The binder covers a stretch of helix and loop on a bacterial helix-turn-helix domain-containing protein, a surface where acidic side chains lie among tyrosines and other nonpolar groups. It is a nanobody, with three variable loops, CDR1 to CDR3, on a supporting framework. All structures and effects on binding described here are computed predictions, not laboratory measurements.

Target sequence: MQAQEQLYTVKEVAEILKTGVNYVYKLKNAGLLRFLVIGRLKCRKSELERFLSEYEGYDITDPFNIKPIDKEGTYETEENAHNN

Starting design: QVQLVESGGGLVQAGGSLRLSCAASGFISSTNPMHWYRQAPGKEREWVAAIPSGNGPTHYADSVKGRFTISRDNAKNTVYLQMNSLKPEDTAVYYCNVRAKYYDGRRTRYWGQGTQVTVSS

Co-folded model of the target and the binder:
Amino acid sequence: MQAQEQLYTVKEVAEILKTGVNYVYKLKNAGLLRFLVIGRLKCRKSELERFLSEYEGYDITDPFNIKPIDKEGTYETEENAHNN
Amino acid sequence: QVQLVESGGGLVQAGGSLRLSCAASGFISSTNPMHWYRQAPGKEREWVAAIPSGNGPTHYADSVKGRFTISRDNAKNTVYLQMNSLKPEDTAVYYCNVRAKYYDGRRTRYWGQGTQVTVSS
Repeated sequence: MQAQEQLYTVKEVAEILKTGVNYVYKLKNAGLLRFLVIGRLKCRKSELERFLSEYEGYDITDPFNIKPIDKEGTYETEENAHNN
Repeated sequence: QVQLVESGGGLVQAGGSLRLSCAASGFISSTNPMHWYRQAPGKEREWVAAIPSGNGPTHYADSVKGRFTISRDNAKNTVYLQMNSLKPEDTAVYYCNVRAKYYDGRRTRYWGQGTQVTVSS
């Protein structure tokens, strides 16, 4: 099975994220979501997937001031790594 | 087996600086998001800073922004927290933390045992 790389415009990223274009520019400007310049801005599908995976569990409503949203015992387990 | 060992804590006067270290083993720190948390006496543990995998931007709680810097030395598999302009309110046990992803979709947060930082006025 071959991986398929795709390029999205800013508008397409906004549609996929179900948000506005201005928010996507904020993600870019905050450095959370990376773009290529091929005439206009393009985001690789693999980069969008990396962003979603990396920032799961954070409130990123303000990309310049993120905060964790899931701290203890909700969907994650905890381990002491000093006694491993 | 995952291990995280914090060091570098101590007693410092207000306005001073400390650098905390979090030595990681059993995983590669540069491919995992890593965090600093702290817990003051009688308070809940609070998030302080995050360094994502790769070359992404670092993130900070409002209370430390501009004073603290998280960084990573990949050759030493170690994460640092440079703490400048320290205040008595920064007094806490500081913990580093990594979120490991398992194939079954579960995520586990691994914690070190912490290092004490005490800031006197």

Residues are numbered sequentially along each chain, not by an antibody scheme. Each candidate is made from the template, the best design so far, and compared with it.

## Positions 107 and 108

Is the candidate with Arg107 to Ile and Thr108 to Tyr an improvement over the template?

Result: No, it is predicted to be a step backward. In the template's CDR3, Arg107 forms a salt bridge with target Glu56, while Thr108 only grazes target Thr77 and Glu79. Isoleucine cannot keep that charge pairing, a plausible cost, but the candidate's placement is too uncertain to reveal new contacts.

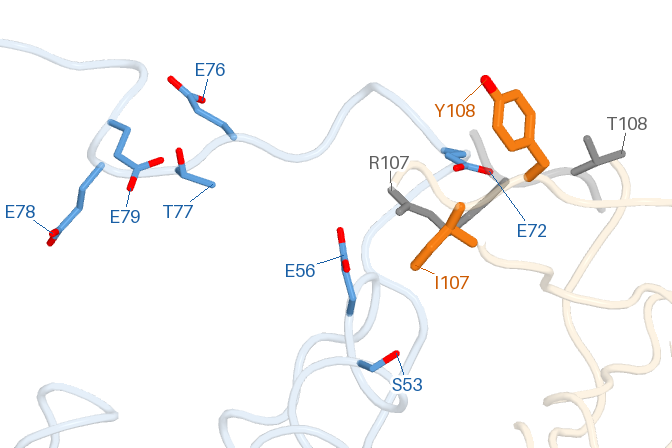
Arg107 to Ile and Thr108 to Tyr, with old side chains gray, new ones orange, and target residues including Glu56, Thr77 and Glu79 blue. Only one of the repeated predictions is pictured each time, with dashes for its possible hydrogen bonds; the text goes by what most predictions agree on, which may be fewer bonds.

## Positions 53 and 107

If Ser53 to His and Arg107 to Leu went into the binder, would the complex be more or less stable?

Result: Much less stable, by prediction. Binder Ser53, in CDR2, hydrogen-bonds to target Glu54 through both backbone and side chain. Histidine may be too bulky for that arrangement, and leucine gives up the salt bridge to target Glu56. No reliable binding geometry emerges.

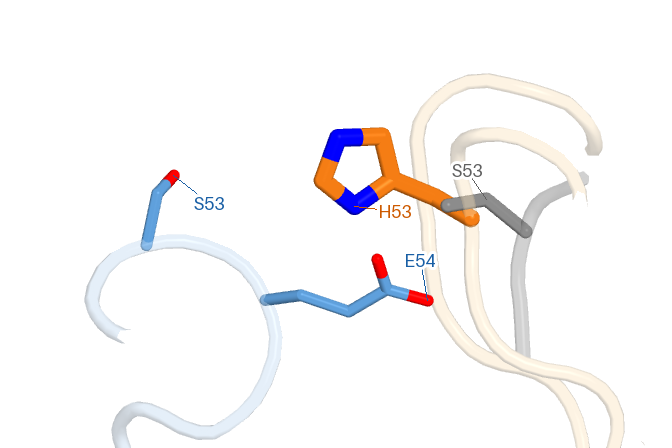
Binder Ser53 to His, beside the target's Ser53 and Glu54.

## Positions 35 and 53

Are His35 to Val and Ser53 to Asn likely to make the binder stickier?

Result: No, it is expected to be less sticky. His35, in CDR1, makes a hydrogen bond to target Tyr58 that valine's side chain cannot form. Asparagine remains polar but may meet target Glu54 differently. The new contacts cannot be read with confidence.

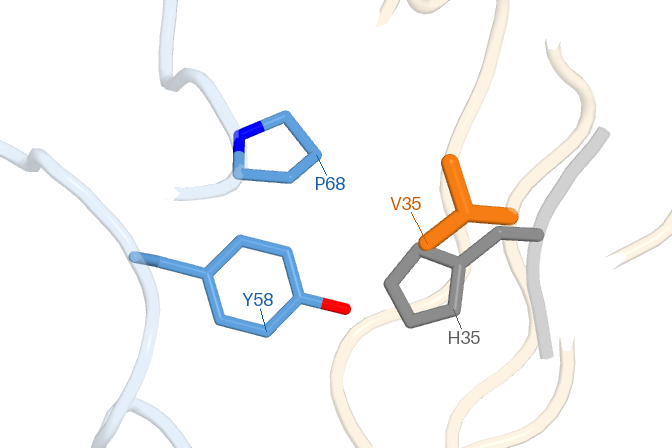
His35 to Val, near target Tyr58 and Pro68.

## Position 35

Does His35 to Ile alone improve on the template?

Result: No, predicted binding is weaker. This candidate also lacks a dependable placement, but the single change isolates the position. The likely lesson is that target Tyr58 is better served by a hydrogen-bonding partner than by a branched hydrocarbon.

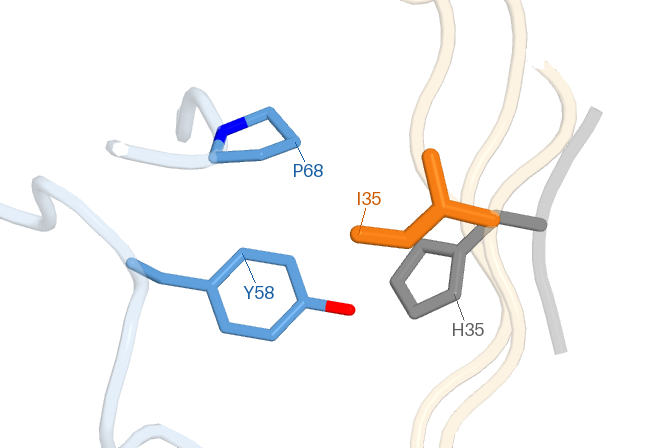
His35 to Ile, near target Tyr58 and Pro68.

## Positions 53 and 109

Would Ser53 to Asp and Arg109 to Trp make the complex more or less stable?

Result: The modelled complex is far less stable. Aspartate puts a negative charge where serine bonds to target Glu54, inviting repulsion. In CDR3, tryptophan replaces an arginine that hydrogen-bonds to the backbone of target Lys71. Either could hurt, and the binder's position is left unresolved.

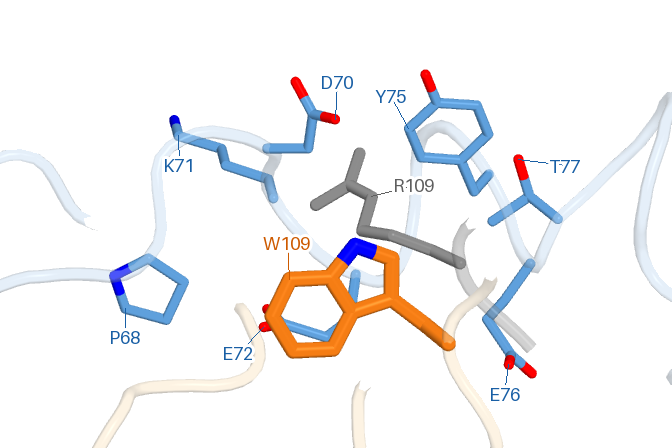
Arg109 to Trp, with target residues including Lys71, Tyr75 and Thr77.

## Positions 59 and 99

Should His59 to Val and Arg99 to Ile make the binder stickier?

Result: No, it is predicted to be much less sticky. His59, in CDR2, hydrogen-bonds to target Tyr55 and rests against it and Ile66. Arg99, in CDR3, bonds to the backbone of target Glu56. Neither new side chain can make such bonds, which may explain why no clear docking is found.

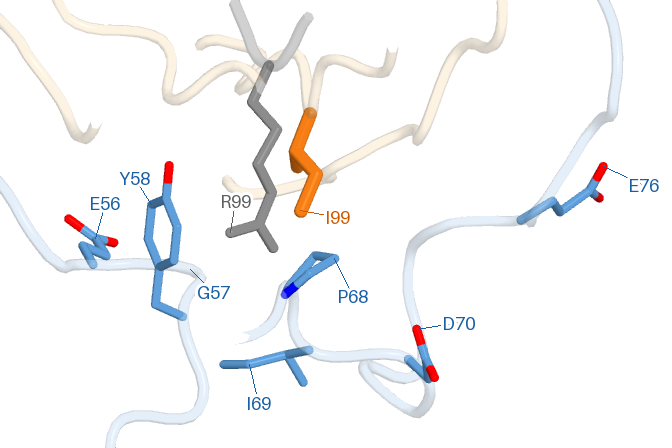
Arg99 to Ile, with target residues including Glu56, Asp70 and Glu76.

## Positions 35 and 59

Is the candidate with His35 to Val and His59 to Trp an improvement?

Result: No, it is a large step backward in the prediction. Both histidines that bond to target tyrosines, Tyr58 and Tyr55, are replaced at once. Valine is nonpolar and tryptophan may crowd its site, though the structure is too uncertain to show this.

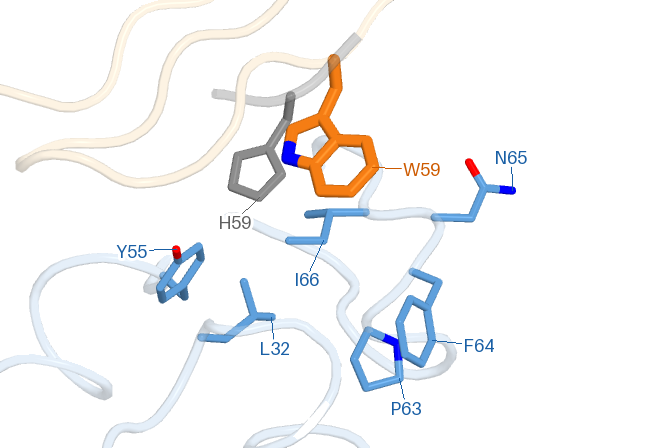
His59 to Trp, with target residues including Tyr55, Phe64 and Ile66.

## Positions 106 and 107

With Arg106 to Lys and Arg107 to Leu, would the complex be more or less stable?

Result: Less stable, as computed, and with no trustworthy placement. Arg106 has no lasting target contact and lysine keeps its charge, so suspicion falls on losing the salt bridge from Arg107 to target Glu56. The starting design remains the template.

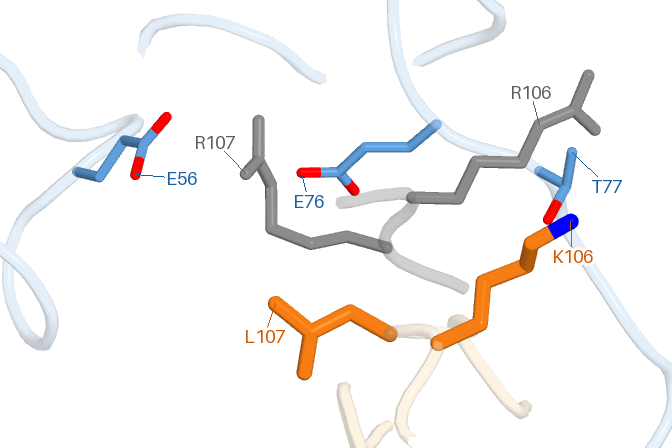
Arg106 to Lys and Arg107 to Leu, laid onto the template's pose near target Glu56, Glu76 and Thr77.

## Position 99

Is Arg99 to Lys likely to make the binder stickier?

Result: Yes, it is predicted to be stickier, and this candidate becomes the template. Arginine's bond to the backbone of target Glu56 gives way to a salt bridge between lysine and target Glu76. The binder shifts, bringing its Pro33, Tyr37 and Trp47 against target Glu54, Glu72 and Tyr58, respectively, while its Pro52 leaves Glu54. A slimmer positive side chain seems to suit this acidic region.

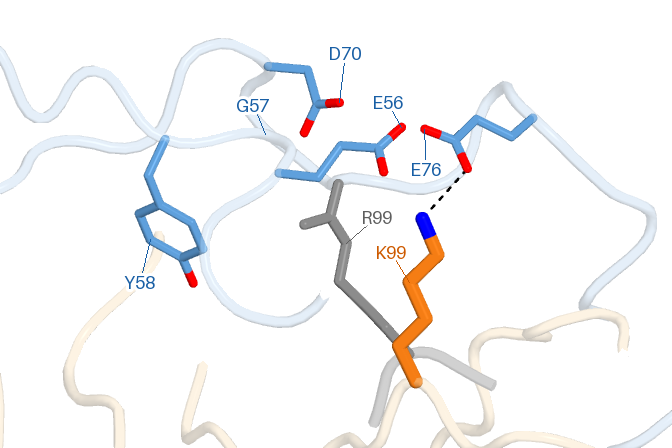
Arg99 to Lys, with target residues including Glu56, Asp70 and Glu76.

## Positions 33 and 108

Do Pro33 to Trp and Thr108 to Val improve on the template?

Result: Yes, predicted binding improves, and both changes carry forward. Pro33, in CDR1, touches only target Glu54. Tryptophan hydrogen-bonds to that residue's backbone and spreads across target Glu54, Tyr55, Tyr58 and Ile66. Val108 settles against target Glu78, which threonine only brushes.

The binder shifts again. Its Trp47 trades target Tyr58 for Lys67, its Tyr37 leaves target Glu72, and its His59 stops leaning on target Tyr55. A broad ring covering a largely nonpolar patch is an appealing explanation for the gain, but the two changes share the credit.

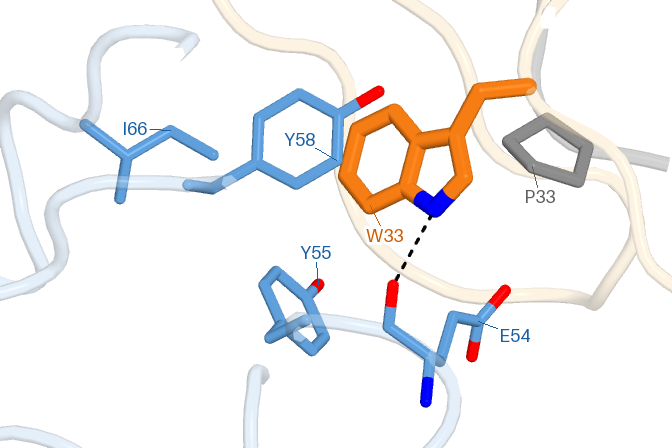
Pro33 to Trp, among target Glu54, Tyr55, Tyr58 and Ile66.

## Positions 100 and 109

If Ala100 to Val and Arg109 to Gln went in, would the complex be more or less stable?

Result: More stable, by prediction, so both CDR3 changes join the template. Position 100 skims target Tyr75 before and after. Gln109 keeps arginine's backbone-to-backbone hydrogen bonds with target Glu76 and Glu78, adds packing against target Tyr75 and Thr77, and hydrogen-bonds to Thr77. Binder Pro57 loses touch with target Leu32. The shorter, neutral amide appears to fit this strand-like pairing, although its effect is not isolated.

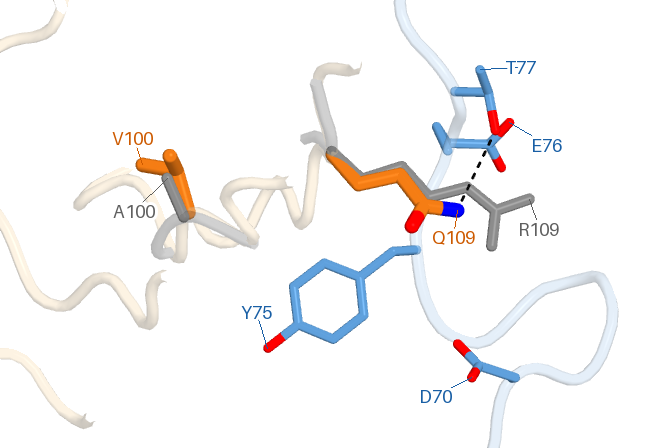
Ala100 to Val and Arg109 to Gln, near target Asp70, Tyr75, Glu76 and Thr77.

## Position 33

Is Trp33 to Tyr likely to make the binder stickier?

Result: No, it is expected to be far less sticky. Tyrosine hydrogen-bonds to target Tyr55 and still lies against it and Ile66, but loses tryptophan's contacts with target Glu54 and Tyr58. The binder moves, gaining some packing through His35 and His59 while losing hydrogen bonds from Lys65 to target Asn65 and from Lys101 to target Ser53. The smaller ring apparently cannot span the patch.

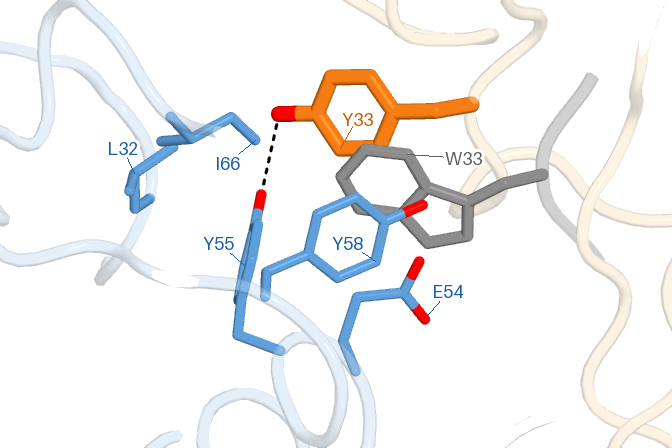
Trp33 to Tyr, with target residues including Glu54, Tyr55, Tyr58 and Ile66.

## Position 32

Is Asn32 to Leu an improvement over the template?

Result: No, it is on par in the prediction and is not kept. Although this CDR1 position adjoins Trp33, neither side chain steadily touches the target, so the added hydrophobic surface probably has nothing to cover.

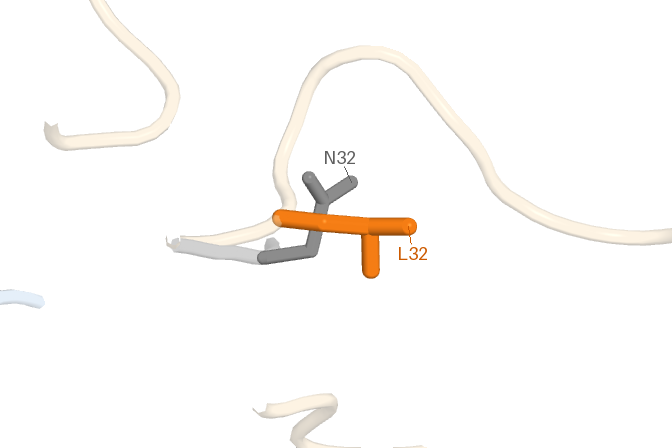
Asn32 to Leu, with no target residue close enough to draw.

## Positions 35 and 56

Would His35 to Phe and Gly56 to Arg leave the complex more or less stable?

Result: Much less stable, as modelled. Phenylalanine keeps histidine's packing against target Tyr58 but loses the hydrogen bond. Position 56, in CDR2, hardly reaches target Arg34 either way, though arginine brings a like charge near it. Binder Trp33 loses its bond to the backbone of target Glu54, and binder Tyr37 lets go of target Asp70. New contacts with target Asn65 and Thr74 evidently do not compensate. This fits a need for histidine's polar ring, without clearing Arg56 of blame.

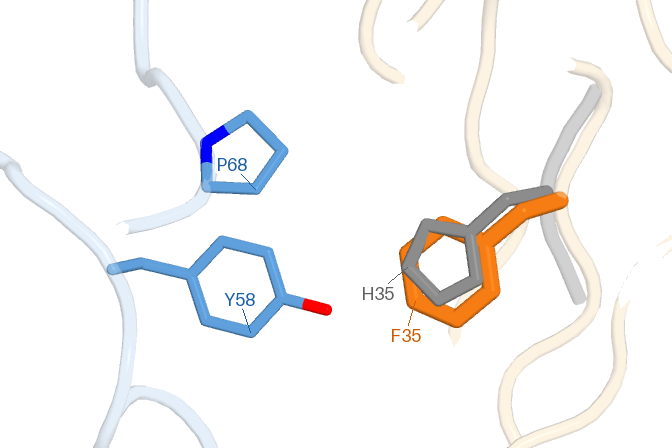
His35 to Phe, near target Tyr58 and Pro68.

## Position 28

Should Ile28 to Thr make the binder stickier?

Result: No, predicted binding is about unchanged, and the template stays. Neither residue at this CDR1 position holds a steady target contact. Binder Trp33 and Lys101 each lose a hydrogen bond to target Glu54, and the contacts do not explain why this costs so little.

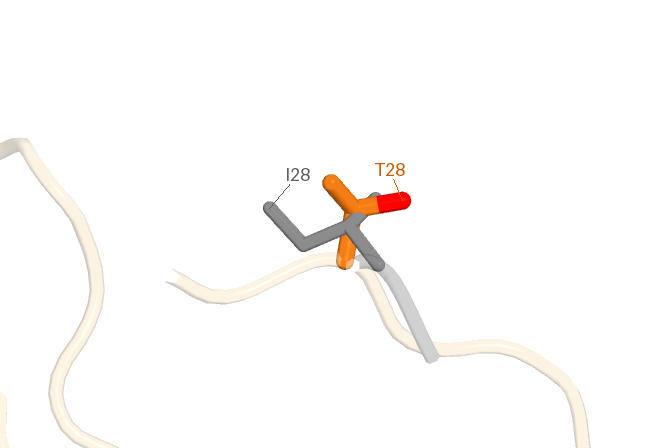
Ile28 to Thr, with no target residue close enough to draw.

## Positions 32 and 103

Do Asn32 to Leu and Tyr103 to Ser together improve on the template?

Result: No, they are computed to be on par, and neither is kept. Position 103, in CDR3, makes no lasting target contact before or after, just like position 32, which probably explains the tolerance.

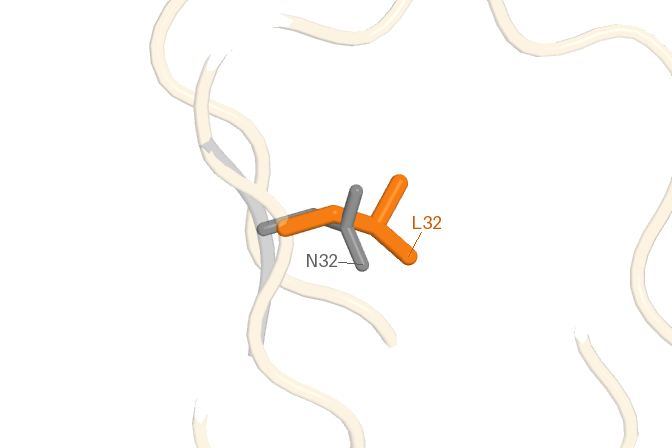
Asn32 to Leu in this paired candidate, with no target residue close enough to draw.

## The best design

The best design carries Arg99 to Lys, Pro33 to Trp, Thr108 to Val, Ala100 to Val and Arg109 to Gln. It is predicted to bind far better than the start, with moderate confidence in its interface.

Final sequence: QVQLVESGGGLVQAGGSLRLSCAASGFISSTNWMHWYRQAPGKEREWVAAIPSGNGPTHYADSVKGRFTISRDNAKNTVYLQMNSLKPEDTAVYYCNVKVKYYDGRRVQYWGQGTQVTVSS

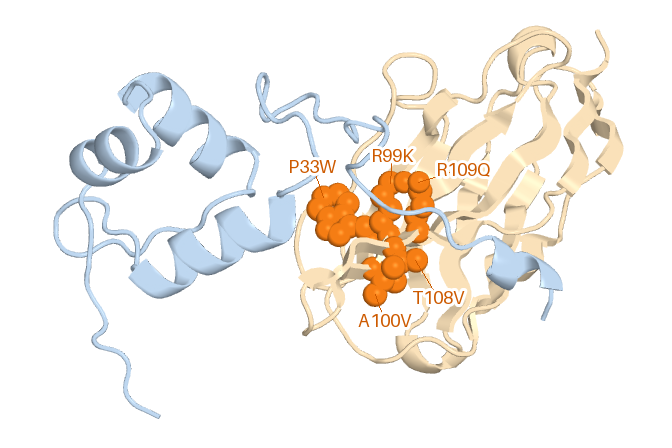
The whole final complex, with the target pale blue, the binder pale orange and side chains that differ from the start as orange spheres.

## What this target wants

At the target patch of Glu54, Tyr55, Tyr58 and Ile66, the predictions favor rings that both pack and hydrogen-bond: tryptophan at binder position 33 and histidine at 35. Binder His59 and Ser53 seem worth keeping, though they are replaced only in paired changes to the starting design.

Facing the target's acids, the predictions favor positive side chains. Lys99 pairs with target Asp70 in the final design, Arg107 pairs with target Glu56, and Lys101 bonds to the nearby target backbone. Along target Tyr75 to Glu78, they favor CDR3 backbone pairing, with a compact valine at 108 and a neutral glutamine at 109, neither tested alone.

They argue against shrinking Trp33 to tyrosine and against nonpolar replacements for His35 and, on evidence from paired changes, for the charges at 99 and 107. The changes tried at binder positions 28, 32 and 103, which lack steady target contacts, bring no predicted gain.